Designing a minibinder against a HupH domain protein

The target is the HupH hydrogenase expression protein C-terminal domain-containing protein from Chromatiaceae.

Target sequence: MTSLSDIPVLAPRGEPLPGESPVVSAVLNQVMELLAQFLASGTAAALDLRRVPRMDAATYQQLKDALSTGEVTATVAADVRVEISETQYPGVWWVTHRNERGDIVTELIEVTEVPAILKSHVADMRAGLQRLEQALALPSSREGTPAPA

Starting binder sequence: SEEGISEEELEELRRRLRANPDSLAYMAYLLLYAVPRSKRSKIIEVFKDYYENGGNITREEFAETLRKLLEAAKDDEELRRIAQAVLDAVEAQ

Backbone model:
Amino acid sequence: MTSLSDIPVLAPRGEPLPGESPVVSAVLNQVMELLAQFLASGTAAALDLRRVPRMDAATYQQLKDALSTGEVTATVAADVRVEISETQYPGVWWVTHRNERGDIVTELIEVTEVPAILKSHVADMRAGLQRLEQALALPSSREGTPAPA
Amino acid sequence: SEEGISEEELEELRRRLRANPDSLAYMAYLLLYAVPRSKRSKIIEVFKDYYENGGNITREEFAETLRKLLEAAKDDEELRRIAQAVLDAVEAQ
């Protein structure tokens, strides 16, 4: 008895689901492959949405709806404007770069534990410590470090 | 007094670059993540046309922009090592 195994819930890799845009299905399969790769090797990767052919506005919105949202959003709001949204698939992140005019420069699906741009750099953390010491009116010489100035 | 990117961190950057050889946008994104905030403005200034043109750039133009960054950073060994790793990945295609 094998009748229930002849049609899986999902079409074989590369084939769209009934009623789904072939472009959306192709992107979702690529994301699945990147996530499987990350789980196997720890290698982070990304899909560049602006290189996807035939991504018209309706298809883009269908992809956005299919990935949906998860629990986490973040924004890097400085010289670089990056908006980050977790999708409903843990480890799969929608990342949007904007220029100063608000135009999208790049849009990525980044597959990793935490998007790389969110990591604090040690040099920035040292600058933050100095700002905290100033805010608390603490002279740097009281911390056992020779006072430079 | 740790001076910057470790060999392990640089090799991780290279791994990510090699895993994504066709996306100049991701390479530009990784370049910004690899440096502290104080160095990001120099990258953005050198890449001004890239950001103003909505990320529309040829691979050859991207490599040339990285060479300009290397020249602008000739006194910053850490930034030069990071920019060179990105340039190597661009030119490996």

All structures and binding effects here are computed predictions, and experiments might show something different.

Where does a candidate with Y26->A, P36->K and G54->I land relative to the starting design? Far below it in predicted binding. Originally, binder Y26 lies against target A46, L108 and E110, binder P36 meets target H121 and A123, and the binder's G54 backbone hydrogen-bonds to target R50. The candidate has no reliable modelled placement, so the damage cannot be traced to one substitution. The start remains the working design.

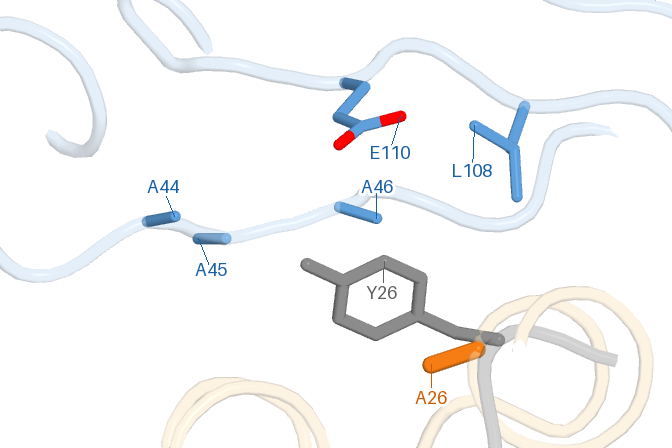
Binder Y26->A near target A46, L108 and E110, with the old side chain gray, the new one orange and target residues blue. These views use one predicted model apiece and draw its polar contacts as dashes; the description keeps to bonds found in a majority of the models.

Is it true that Y29->G leaves binding about the same? No, predicted binding is worse. In the binder's second helix, Y29 rests on target V95, L108, E110 and I117, hydrogen-bonding to E110 and the I117 backbone. Glycine keeps none of this and also tends to destabilize helices, and either effect could explain the loss.

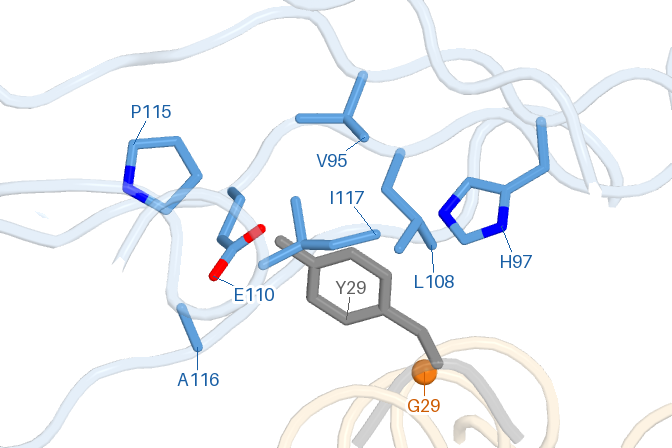
Binder Y29->G near target V95, L108, E110 and I117.

Is Y51->M beneficial, detrimental or neutral? Neutral, by prediction, and it is not kept. At this position in the binder's third helix, both residues contact target V105 and hydrogen-bond through their backbone to target N99. Another large hydrophobic side chain apparently serves about as well as the ring.

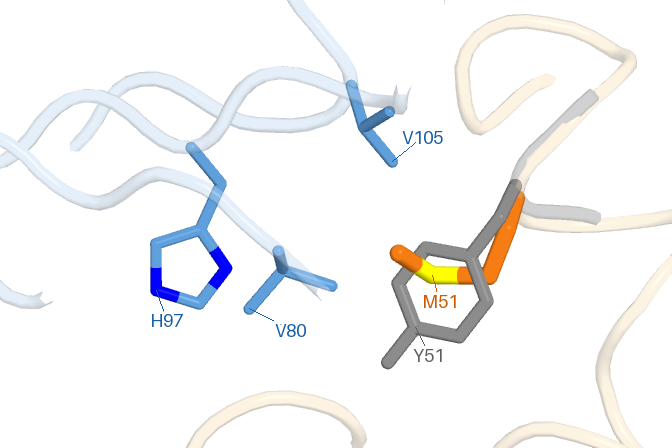
Binder Y51->M near target V80, H97 and V105.

Is binding tighter or looser after I44->V? Tighter, as modelled. In the binder's third helix, I44 sits against target D79 and V80, whereas the smaller valine only grazes V80. Elsewhere, binder Y26 gains a hydrogen bond to target E110, so less bulk may let the binder settle better. This candidate becomes the working design.

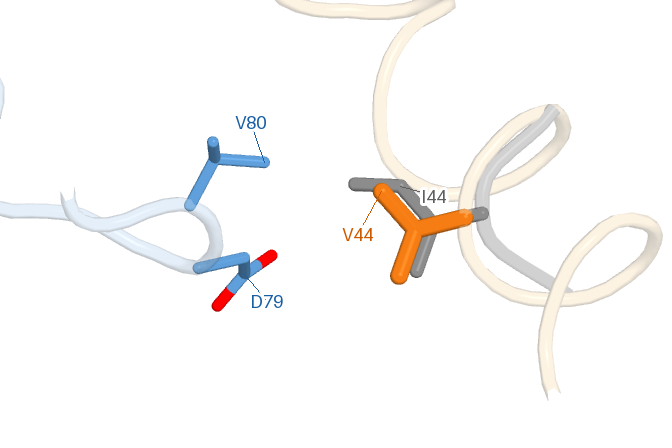
Binder I44->V beside target D79 and V80.

Are D22->G, Y26->Q and Y29->A together likely to harm binding? No, they are predicted to be neutral, and are not kept. Both binder tyrosines give up hydrogen bonds to target E110, and alanine only brushes target H97 and L108. However, binder Q26 hydrogen-bonds to the target's A46 backbone, the binder's G22 backbone bonds to target R51, and binder V44 and Y51 settle against target V80. These gains may offset the lost rings.

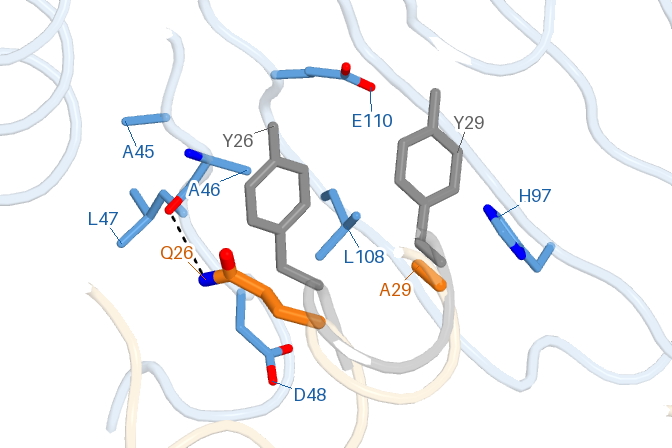
Binder Y26->Q and Y29->A near target A46, H97, L108 and E110.

Where does A25->G land relative to the working design? On par in predicted binding, so alanine stays. Binder A25, in the second helix, rests on target T106, while glycine only skims target D48 and T106. Binder R16 gains a salt bridge to target E110 as binder Y26 loses its hydrogen bond there. The methyl group seems dispensable.

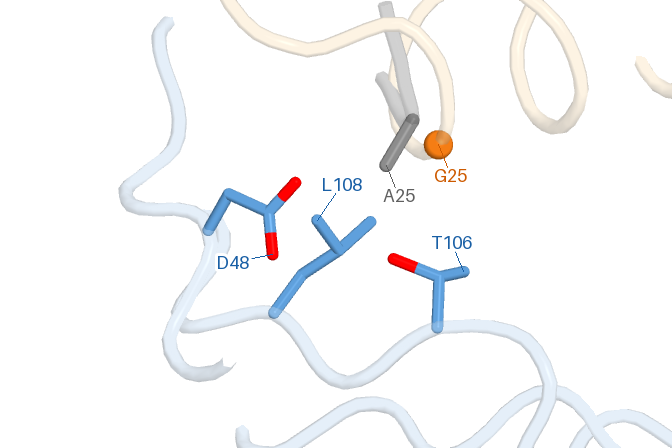
Binder A25->G near target D48, T106 and L108.

True or false: a candidate with P36->K, Y50->L and Y51->F binds about as well as the working design? False; it is predicted to bind far worse. Lysine loses proline's snug fit against target H121 and A123, leucine leaves target V105, and phenylalanine loses the contact with target H97 and the backbone bond to target N99. Binder Y29 also loses its hydrogen bonds to the target backbone. Several patches loosen together, and no single substitution can be blamed.

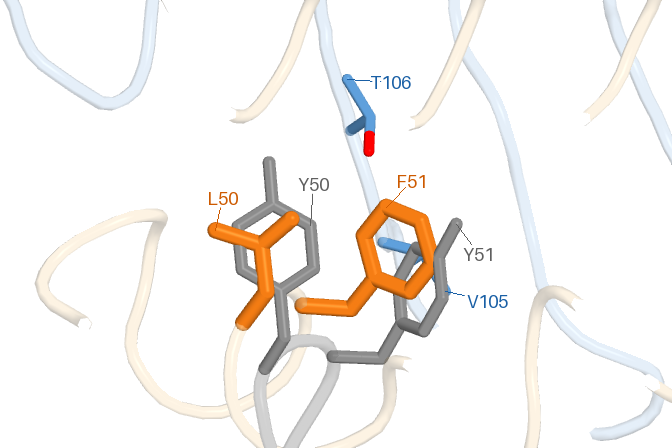
Binder Y51->F and Y50->L near target V105 and T106, with the old binder laid onto the new pose.

Which word fits G4->E, I5->H and Y29->K together: beneficial, detrimental or neutral? Detrimental, with a large predicted loss. Binder loop positions 4 and 5 make no lasting target contact before or after. Binder K29 hydrogen-bonds to target H97 but lacks tyrosine's bonds to target E110, A116 and I117, and binder Y26, Y50 and Y51 lose contacts too. A charge may suit this partly hydrophobic patch poorly, though lysine is not tested alone.

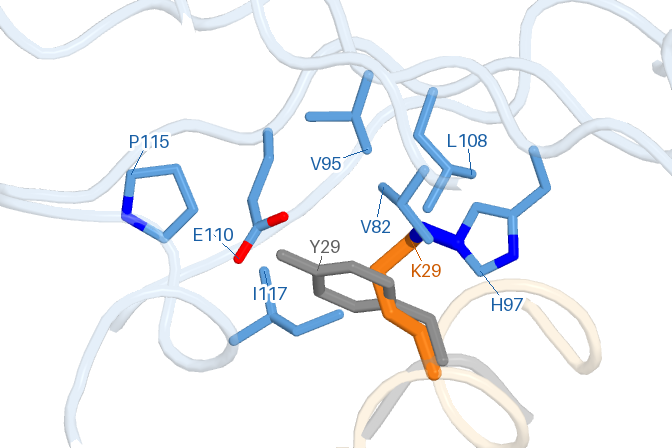
Binder Y29->K near target H97, L108, E110 and I117.

Do S1->V, P36->L and R37->Y tighten or loosen binding? They loosen it greatly, according to the prediction. Beforehand, binder S1 has no stable contact, binder P36 lies against target H121 and A123, and binder R37 touches target D124 and bonds to it through the backbone. Replacing proline might disturb the turn into the third helix, but the modelled complex is too uncertain to show this.

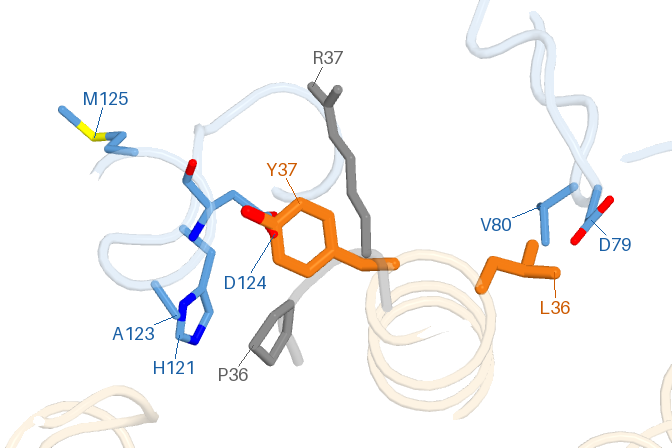
Binder P36->L and R37->Y, laid onto the earlier design's pose, near target H121, A123 and D124.

Is E52->D likely to be harmful? Yes, predicted binding is worse. The shorter acid in the binder's third helix keeps the backbone hydrogen bond to target R101 and even adds a salt bridge with it. Meanwhile, binder Y26 loses its hold on target E110, which may outweigh the local gain.

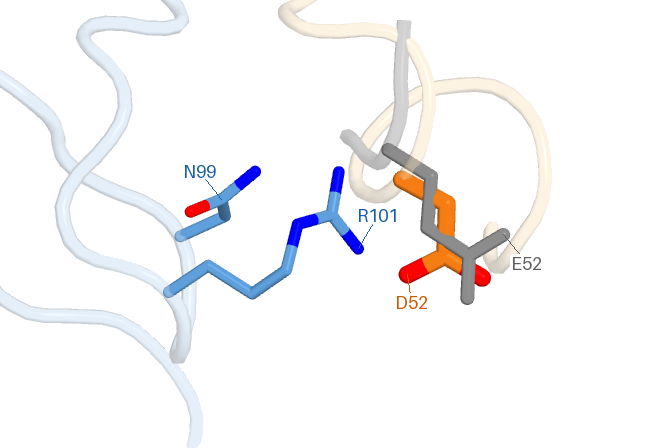
Binder E52->D beside target N99 and R101.

Where does a candidate combining D22->Y, A25->G and E52->D stand against the working design? Above it in predicted binding. Binder Y22 makes a backbone hydrogen bond to target R51, which D22 only grazes. Binder G25 sits lightly by target D48 and T106, and binder D52 forms its salt bridge with target R101. Binder R16, A19 and S23 gain contacts with target E110, A45 and D48, respectively, although binder Y26 again lets go of E110.

Alone, A25->G is predicted neutral and E52->D harmful, and D22->Y is never isolated, so the credit belongs to the combination. All three join V44 in the working design.

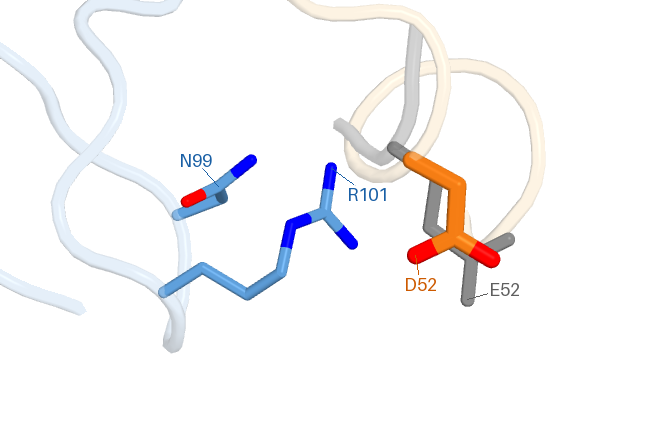
Binder E52->D, one of this candidate's substitutions, beside target N99 and R101.

Is it true that P21->A, Y22->D and Y29->A leave binding about equal? No, modelled binding is worse. Binder position 21 stays off the target, and position 22 keeps its backbone bond to target R51. Alanine loses tyrosine's network with target E110, A116 and I117, while binder R16, A19 and N20 also lose contacts. Binder Y33 picks up hydrogen bonds to target H97 and E110, apparently without making up the difference.

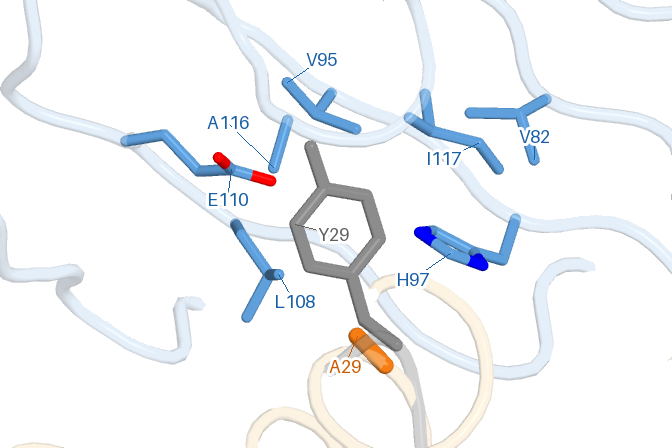
Binder Y29->A near target V95, H97, L108, E110 and I117.

Would you call G25->H beneficial, detrimental or neutral? Strongly detrimental, by prediction. Histidine hydrogen-bonds to target D48 and presses against target R50 and T106, making more contact than glycine does. Yet binder A19 leaves target A45, and binder Y51 loses its hydrogen bond to target H97. Since alanine and glycine are both tolerated, a bulky residue here probably wedges the surfaces apart.

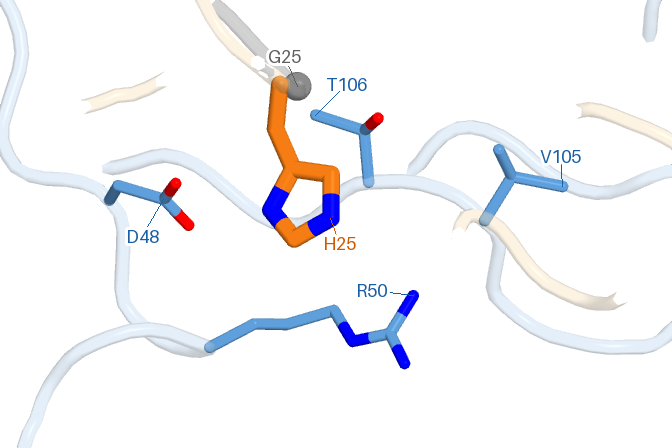
Binder G25->H near target D48, R50 and T106.

Is binding tighter or looser after E9->W? Neither, really, in the prediction, so glutamate stays. Binder E9, in the first helix, has no lasting target contact, whereas tryptophan reaches target H121. Binder R16 also comes near the like-charged target K119. The added contact may be too peripheral to matter, or be offset by that repulsion.

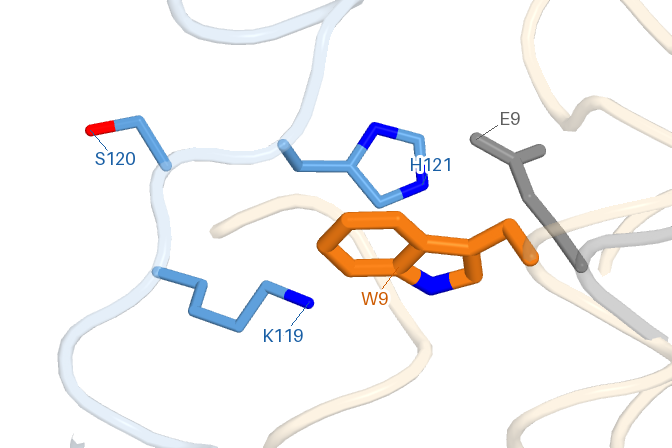
Binder E9->W near target K119, S120 and H121.

Are R16->Q, Y22->M and R40->E likely to hurt binding? Yes, the predicted loss is large. In the working design, binder R16 forms a salt bridge with target E110, the binder's Y22 backbone bonds to target R51, and binder R40 lies against target I117. Removing both arginines and adding an acid could spoil the charge match, but the candidate has no dependable modelled position to confirm this.

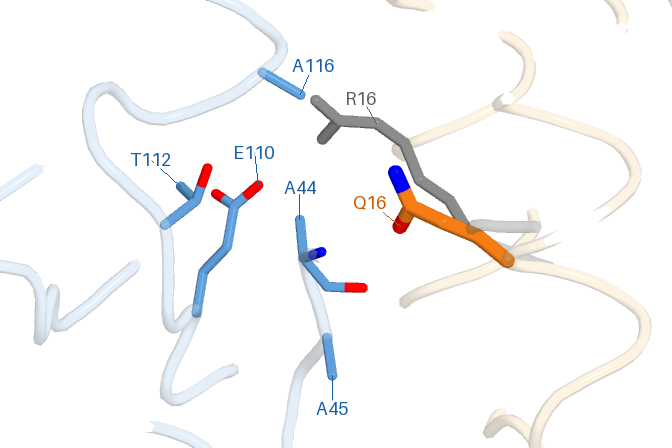
Binder R16->Q, laid onto the earlier design's pose, near target A44, A45 and E110.

Where do P21->A, Y22->D and V44->L place a candidate relative to the working design? Far below it in predicted binding. Binder position 21 still makes no contact, and position 22 retains its bond to target R51. Leucine presses against target D79 and V80, which valine only skims, while binder L32 loses target V80 and binder A19 and Y51 also lose contacts. Crowding would fit valine's earlier advantage over isoleucine, though the loop substitutions may contribute.

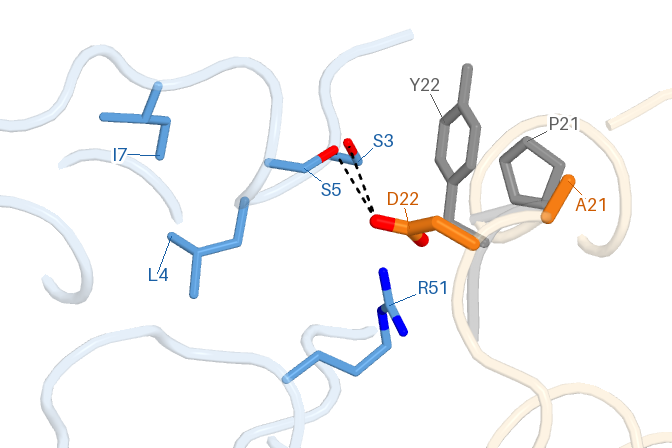
Binder Y22->D and P21->A with target S3, L4, S5, I7 and R51.

The best design overall carries D22->Y, A25->G, I44->V and E52->D. It is predicted to bind far better than the start, with a confidently modelled interface.

Final binder sequence: SEEGISEEELEELRRRLRANPYSLGYMAYLLLYAVPRSKRSKIVEVFKDYYDNGGNITREEFAETLRKLLEAAKDDEELRRIAQAVLDAVEAQ

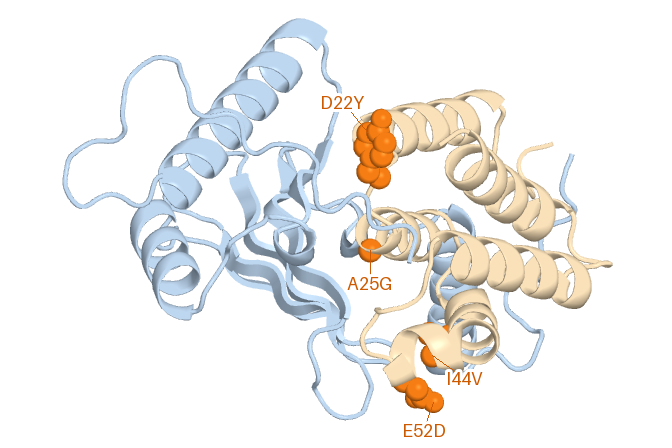
The final complex, with the target pale blue, the binder pale orange and side chains that differ from the start as orange spheres.

The predictions favor a second binder helix that lays Y26, Y29 and Y33 across the largely hydrophobic target surface of A46, V95, L108, A116 and I117. Tyrosine suits binder position 29 because it combines packing with hydrogen bonding, and its removal is tolerated only in the candidate that also carries G22 and Q26. Around this core, binder R16 and D52 pair with the opposite charges of target E110 and R101, although D52 is favored only alongside Y22 and G25. Binder Y50 and Y51 cover target V105, with methionine an acceptable alternative at 51, and binder P36 and R37 meet the target stretch from H121 to D124.

The predictions also favor small side chains where the surfaces approach closely: glycine or alanine at binder position 25, and valine at 44. They argue against bulk at those sites and, on the weaker evidence of combined substitutions, against putting lysine at 29 or replacing binder P36, Y50 or the interface arginines. A new local contact is no sure gain in predicted binding when it costs contacts elsewhere.